Our starting design was an antibody Fv directed at Inh, a protease inhibitor from Pseudomonas.

Target: MASSLVLPSRESLAGQWQLSSSSSPARTCVLELAAQPPMLTGDLECATELLGERPSGWEPTPDGLWLFDQQGSGLVHLNRDGAGYSVSRQQGELTLGRKSRD

Starting design: VH: QVQLVQSGAEVKKPGSSVKVSCKASGYSYTFLNINWVRQAPGQGLEYLGIIVTVLETINYNEKFKGRVTITADKSTSTAYMELSSLRSEDTAVYYCARLKGVDRGGPKDYAVWGQGTMVTVSS VL: DVVMTQSPLSLPVTLGQPASISCRSSQSLVTSSGKNKLYWFQQRPGQSPRRLIYQASIRASGVPDRFSGSGSGTDFTLKISRVEAEDVGVYYCMQSYQYPFTFGQGTKLEIK

Here is the predicted structure of the unmutated complex.
């Protein structure tokens, strides 16, 4: 069924996010999503442990969000899930959620 | 399906330049990176460089420093490689390629090579 | 630059027999996360290259299971368990550990 998916701007998504996996529920990786260029920074060693490879960037899609490596190769596509993103993998559910602000 | 379609064969004189295009067709969000590789007749593969369009970064093989320029036009999903100051040893088939990619819904092996562009440099 | 050395450079094989190609790098290709940044490509006569193996040992989609890759660090091997006529071509290893990426010299596989 076609939905009202709108491609969010990088600017609207930029900021601090938390990456976590159901297989490592005590571990949460705080990441910074930059708008231009769309770089990932923050706790990349943590993210590497959850993803299996080191992420360098991100890109929104109408139905989700890509994380990719420094060569532009996609590592994972997370689907829209409420105010954030998630995907089920063989290793468990991977979740990317906004870090709360005051 | 993603395909990489390259511009046609070129015959050039020494000292001139050539610009090879590589158009990605299929899904636009898969235009994330393009690698350039060449192969002289009867010889092996040689890496020229990469443009990572989404990160806006380029890395060149230093062997070609100053002679290779890699660019991209996101609006047409086309990458370009320009080689200047051509010499006879630049005669080769030039390939563009995506060496690794991921499909929707998770990590998935995805690579594609263009058909190649023969560049002949002769006096 | 990382130097990649293949052996043998010419590999005549009998149909149905195994084949083995070695690739050695001048430095380790293992990342801090334990991934070996090594590819194997196949180039059939008159065609563009095709990826067979990535991360040293992971077979690409659509590649027959008679192809396998192994090794870690600086020493890597591509094996074909039973060579078929369609396997004729040149095989290249490539490191993607650091820029510029570099290829081995190629191994020409022929049916004798």

All the structures and binding effects described here came from computational prediction, and none from laboratory measurement. HC and LC mark the binder's heavy and light chains, and each chain is numbered sequentially.

The Fv sat over the target loop running from Asp69 to Gly74. HC Asn33 hydrogen-bonded to the backbone of target Gln71 and Gly72, while HC Val52 and LC Phe101 rested against that glutamine. Nearby, HC Val54 and HC Leu55 lay on target Phe68. Salt bridges joined HC Arg104 to target Asp63 and LC Lys37 to target Glu53. Each variant was made from the best design so far, the incumbent, and compared with it.

## Variant 1: LC Q55R

First came LC Q55R, predicted to be indistinguishable from the incumbent. In CDR-L2, the glutamine had only grazed target Glu53, whereas arginine formed a salt bridge with it. That carboxylate was already paired with LC Lys37, so another positive partner may have added little. The starting design stayed.

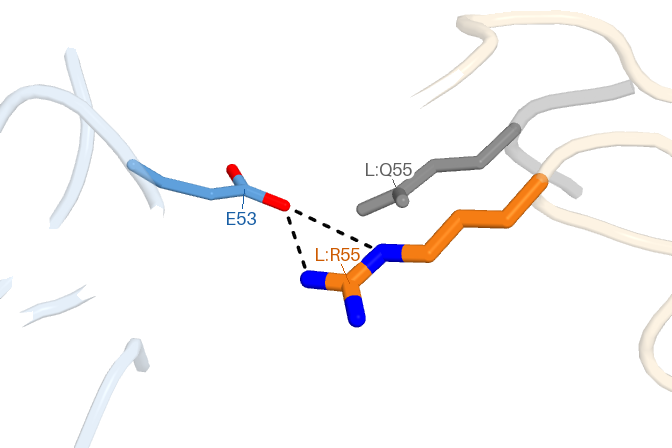
LC Q55R beside target Glu53, with the old side chain in gray, the new in orange and the target in blue. Each close-up shows one of several predicted models, with close polar atoms joined by dashes; the description keeps to bonds found in a majority of the models.

## Variant 2: HC I50N

Engineered into the incumbent, HC I50N loosened predicted binding. This CDR-H2 isoleucine had made glancing contact with target Gln71, and with asparagine the complex could not be placed reliably. Perhaps the hydrophobic side chain helped shape the surface around that glutamine. Isoleucine remained.

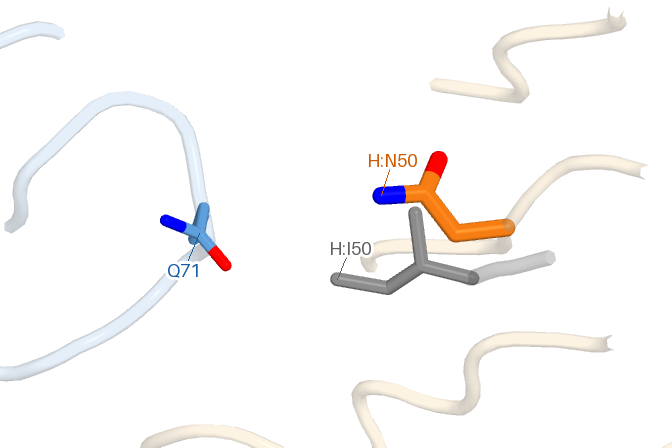
HC I50N near target Gln71.

## Variant 3: LC S96D

The LC S96D variant was a stronger predicted binder than the incumbent. The CDR-L3 serine had brushed target Gln71, yet aspartate made no consistent target contact. Elsewhere, LC Ser33 settled against target Gly52, while HC Val102 left target Trp66 and Gly74. These contacts did not readily explain the gain. The mutation was carried forward.

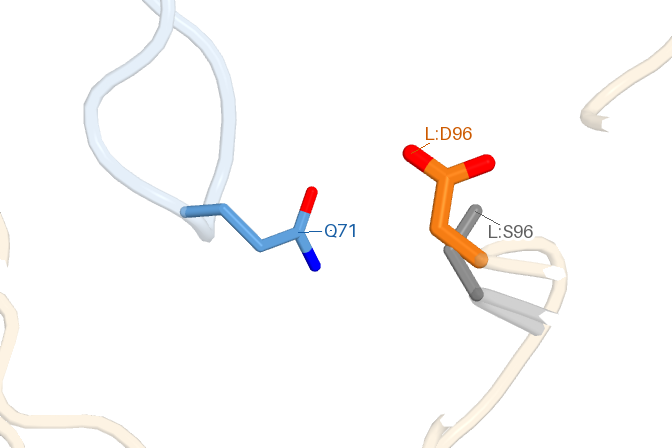
LC S96D near target Gln71.

## Variant 4: HC N33Y

HC N33Y, applied in CDR-H1, yielded a looser modelled binder and was dropped. Asparagine had nestled against target Gln71 and hydrogen-bonded to its backbone; tyrosine merely leaned on target Gly72. The pose shifted, bringing HC Tyr27 onto target Pro62 and HC Leu32 onto target Phe68, while HC Ile50 left target Gln71 and HC Glu56 lost its hydrogen bond to target Gln36. The new packing apparently could not repay those losses.

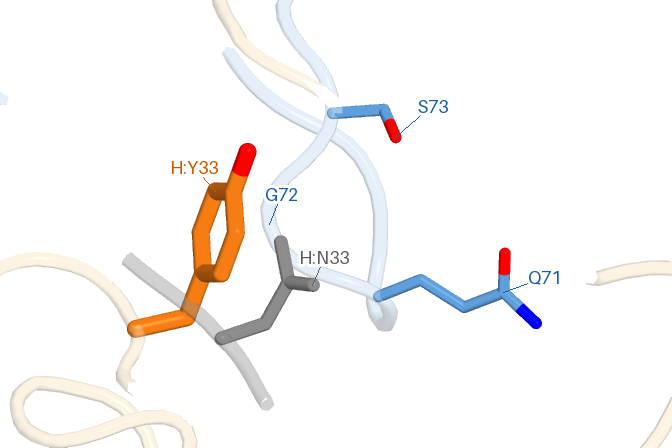
HC N33Y with target Gln71, Gly72 and Ser73.

## Variant 5: HC N33L

Benchmarked against the incumbent, HC N33L ranked far lower for predicted binding. No trustworthy pose emerged. Leucine is close to asparagine in size but has no side-chain amide, which suggested that the hydrogen bond to the backbone of target Gln71 mattered more than filling the space.

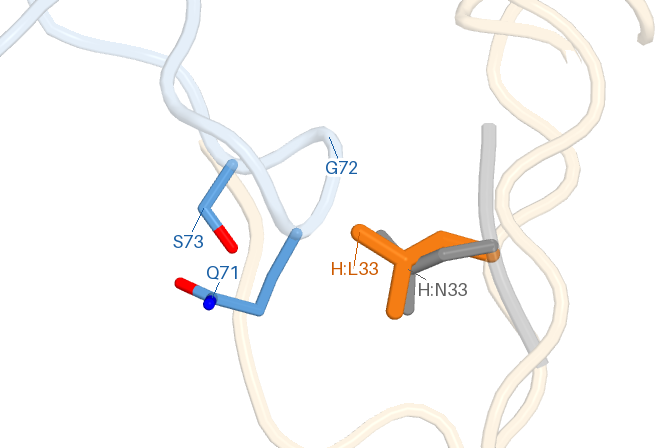
HC N33L laid onto the earlier pose, with target Gln71, Gly72 and Ser73.

## Variant 6: HC V52E

Next came HC V52E, predicted to bind far more loosely. The CDR-H2 valine had rested on target Gln71, and the glutamate variant found no dependable placement. A longer, charged side chain probably suited this close contact poorly, since burying a carboxylate is costly.

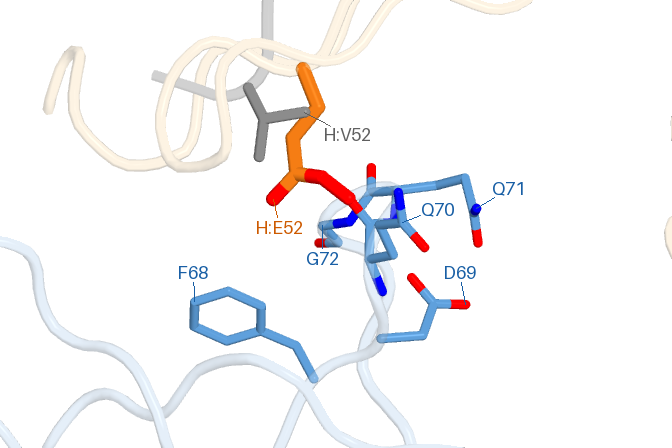
HC V52E facing target Phe68 through Gly72.

## Variant 7: LC Q98E

Introduced into CDR-L3, LC Q98E preserved computed binding. Neither glutamine nor glutamate engaged the target consistently, which likely explained the tolerance. Elsewhere, HC Lys74 came near the similarly charged target Arg10 without an evident penalty. The incumbent stood.

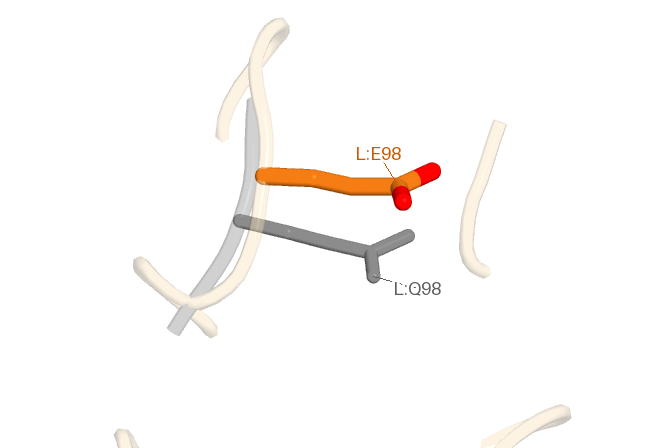
LC Q98E, with no target residue close enough to draw.

## Variant 8: HC G105L

The HC G105L variant was much like the incumbent in predicted binding and was not kept. The CDR-H3 glycine had skimmed target Trp66, but leucine found no lasting partner, so its added hydrophobic surface apparently went unused.

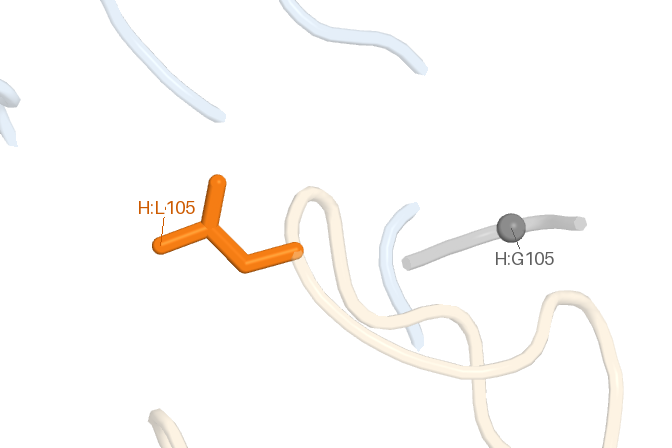
HC G105L, with the old binder laid onto the new pose and no target residue in range.

## Variant 9: HC G105N

HC G105N yielded a binder computed to be about equivalent to the incumbent. The faint contact with target Trp66 again disappeared, and asparagine established nothing in its place. This position seemed to accept both polar and nonpolar side chains without profiting from either. Glycine stayed.

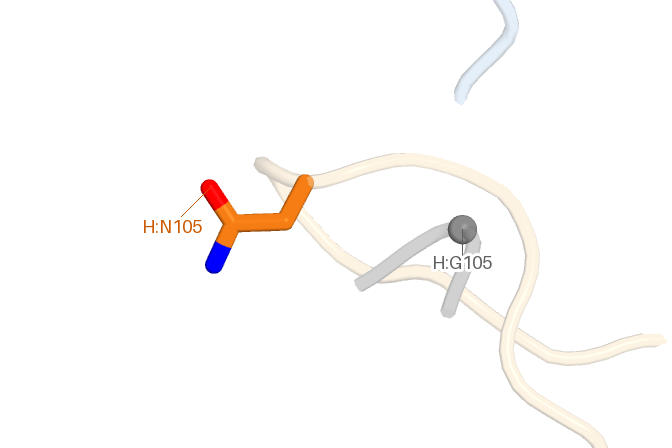
HC G105N, with the old binder laid onto the new pose and no target residue nearby.

## Variant 10: HC V52Y

Set against the incumbent, HC V52Y ranked far lower for modelled binding. Valine's fit against target Gln71 gave way to an uncertain pose. Because neutral tyrosine fared badly too, charge alone seemed an inadequate explanation at this position, and limited room a likelier one.

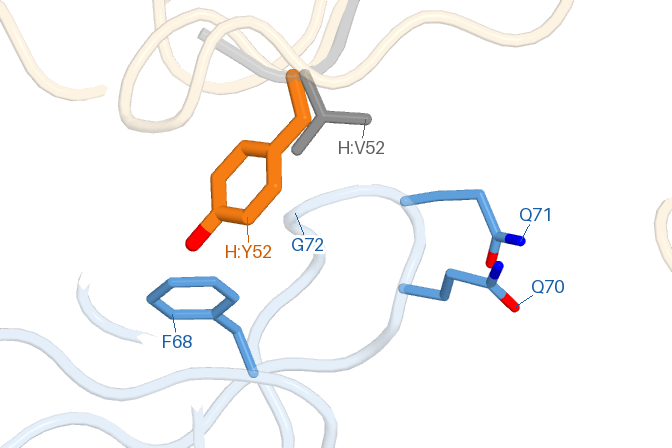
HC V52Y laid onto the earlier pose, with target Phe68, Gln70, Gln71 and Gly72.

## Variant 11: HC E56Y

For HC E56Y, the prediction was essentially a tie with the incumbent. The CDR-H2 glutamate had hydrogen-bonded to target Gln36; tyrosine instead lay against target Gln36 and Pro37. HC Val102 also regained contact with target Gly74. Packing seemingly replaced the polar interaction at about equal value, and glutamate was retained.

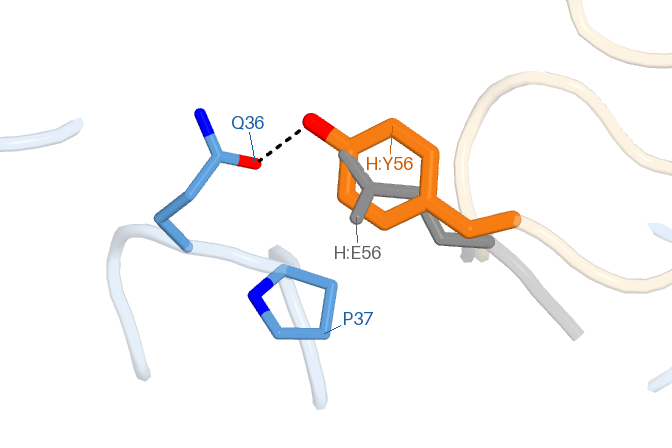
HC E56Y beside target Gln36 and Pro37.

## Variant 12: HC N33W

Built into the incumbent, HC N33W weakened predicted binding. Where asparagine had gripped the backbone of target Gln71, tryptophan left the complex without a reliable arrangement. Both aromatic replacements cost less than leucine, so the penalty did not track size. Loss of the small amide was the more plausible common cause.

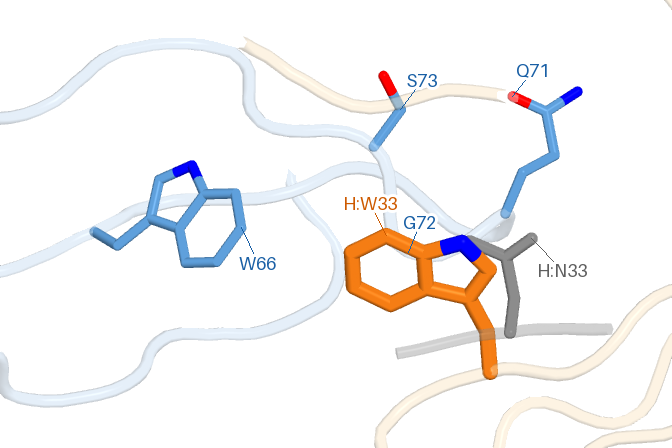
HC N33W with target Trp66, Gln71, Gly72 and Ser73.

## Variant 13: HC F31Y

The HC F31Y variant was predicted to bind more strongly than the incumbent. In CDR-H1, phenylalanine had lacked a regular partner, whereas tyrosine met target Phe68. HC Val102 gained a backbone hydrogen bond to target Ser73 and contact with target Gly74, and LC Ser33 reached target Thr48. The added hydroxyl may have repositioned the ring and helped neighboring loops settle. This mutation joined LC S96D in the incumbent.

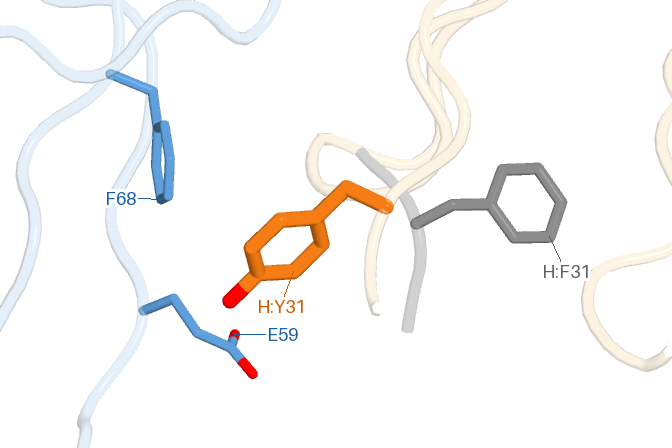
HC F31Y beside target Glu59 and Phe68.

## Variant 14: LC F101L

LC F101L, applied in CDR-L3, gave a looser predicted binder and was set aside. Phenylalanine had pressed against target Gln71, which leucine scarcely reached. HC Val102 lost its backbone hydrogen bond to target Ser73, and HC Glu56 left target Pro38. New contacts, HC Tyr31 with target Glu59 and HC Val102 with target Trp66 and Phe68, did not compensate. The broad, flat ring probably supported the glutamine better.

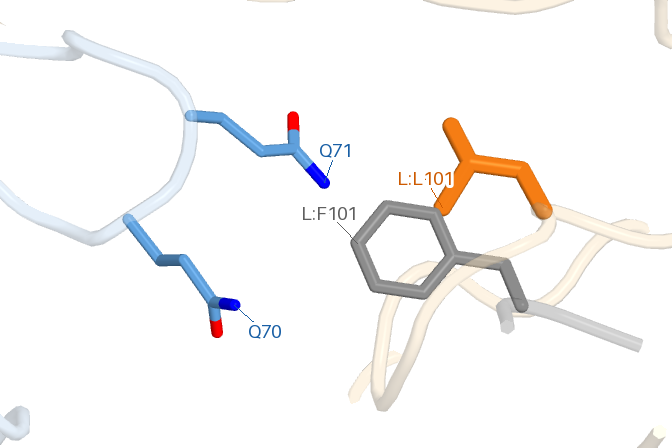
LC F101L with target Gln70 and Gln71.

## Variant 15: HC T53E

Compared with the incumbent, HC T53E ranked about equally for computed binding. Although adjacent to HC Val52 in CDR-H2, neither threonine nor glutamate held a target contact, which may be why the charge was tolerated. The backbone hydrogen bond from HC Val102 to target Ser73 vanished without apparent cost. The incumbent was unchanged.

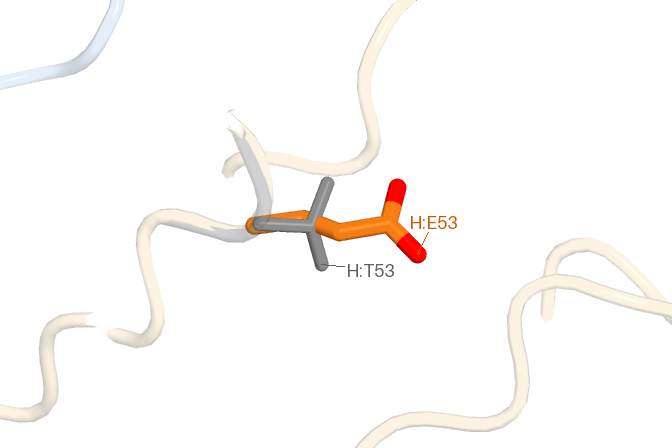
HC T53E, with no target residue near enough to show.

## Variant 16: HC G101V

Then came HC G101V, predicted to be far looser than the incumbent. Glycine and valine both just grazed target Ser73. HC Val102 lost its backbone hydrogen bond to that serine, and LC Ser33 lost touch with target Thr48. The same hydrogen bond had disappeared harmlessly with HC T53E, so it hardly explained so large a drop. CDR-H3 may have needed glycine's backbone freedom here.

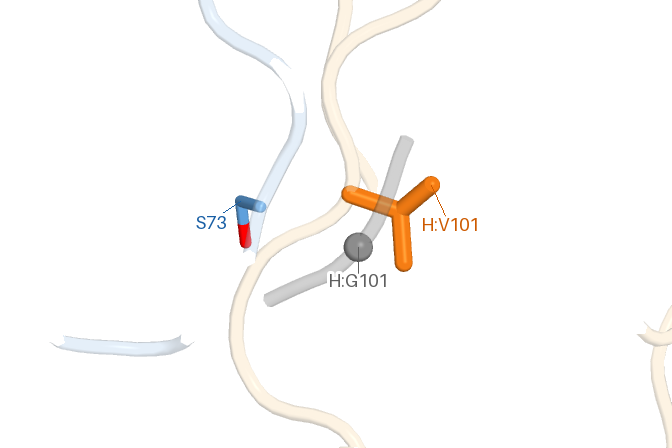
HC G101V next to target Ser73.

## Variant 17: LC S33V

Engineered into the incumbent, LC S33V tightened predicted binding. The CDR-L1 serine had contacted target Thr48 and Gly52, hydrogen-bonding to the latter's backbone. Valine gave up that bond but kept both neighbors and added target Glu49. Elsewhere, HC Arg104 gained a hydrogen bond to target His77. A branched, nonpolar side chain plausibly covered this helical patch better. The mutation was carried forward.

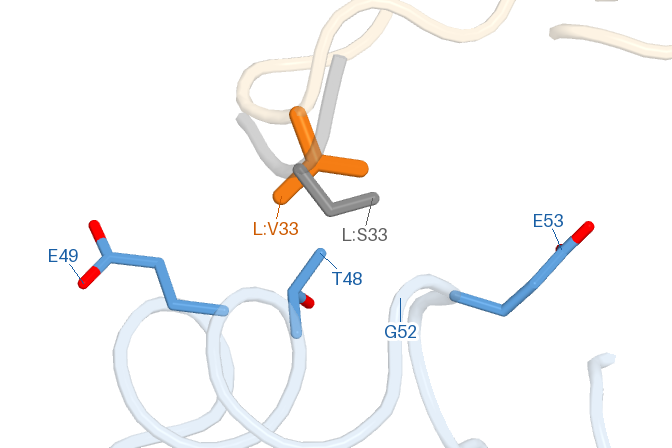
LC S33V with target Thr48, Glu49, Gly52 and Glu53.

## Variant 18: HC V52W

The HC V52W variant was a far weaker predicted binder than the incumbent. Valine had fitted against target Gln71, while tryptophan gave no credible pose. Every replacement tried here was larger than valine, consistent with a tightly confined site.

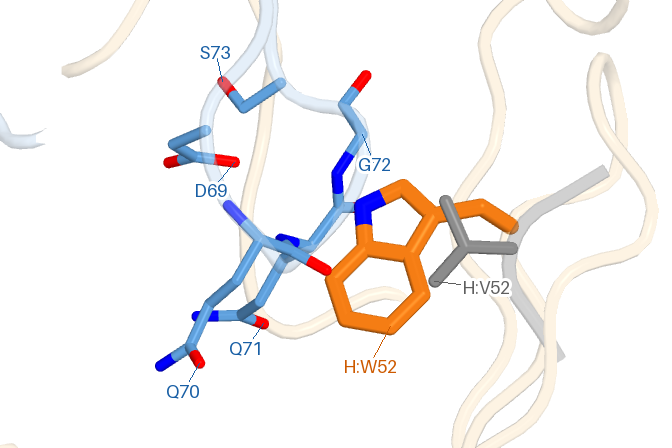
HC V52W laid onto the earlier pose, with target Asp69 through Ser73.

## The overall best design

The best design combined LC S96D, HC F31Y and LC S33V. It ranked far above the start for predicted binding, with a confidently modelled interface.

Final design: VH: QVQLVQSGAEVKKPGSSVKVSCKASGYSYTYLNINWVRQAPGQGLEYLGIIVTVLETINYNEKFKGRVTITADKSTSTAYMELSSLRSEDTAVYYCARLKGVDRGGPKDYAVWGQGTMVTVSS VL: DVVMTQSPLSLPVTLGQPASISCRSSQSLVTSVGKNKLYWFQQRPGQSPRRLIYQASIRASGVPDRFSGSGSGTDFTLKISRVEAEDVGVYYCMQDYQYPFTFGQGTKLEIK

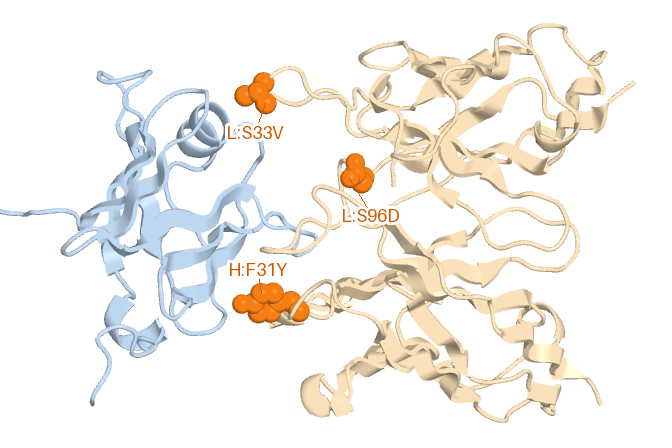
The whole final complex, with the target in pale blue, the binder in pale orange and the mutated side chains as orange spheres.

So what did this target want? Above all, the predictions favored a close fit around target Gln71 and its loop: a small hydrogen-bonding amide at HC Asn33, aliphatic side chains at HC Ile50 and HC Val52, an aromatic ring at LC Phe101, and no side chain at HC Gly101. They preferred aspartate at LC position 96, which hydrogen-bonded to target Gln71 in the final model.

Around that center, they favored HC Tyr31 against target Glu59 and Phe68, and the small hydrophobe LC Val33 against target Thr48 and Glu49. HC Lys100, HC Arg104 and LC Lys37 met target carboxylates, although no variant tested them.

The changes to avoid, by these predictions, were enlarging HC Val52 or HC Gly101, making HC Ile50 polar, and removing the amide of HC Asn33 or the ring of LC Phe101. An extra salt bridge to target Glu53, or new charges at LC Gln98 and HC Thr53, brought no predicted benefit.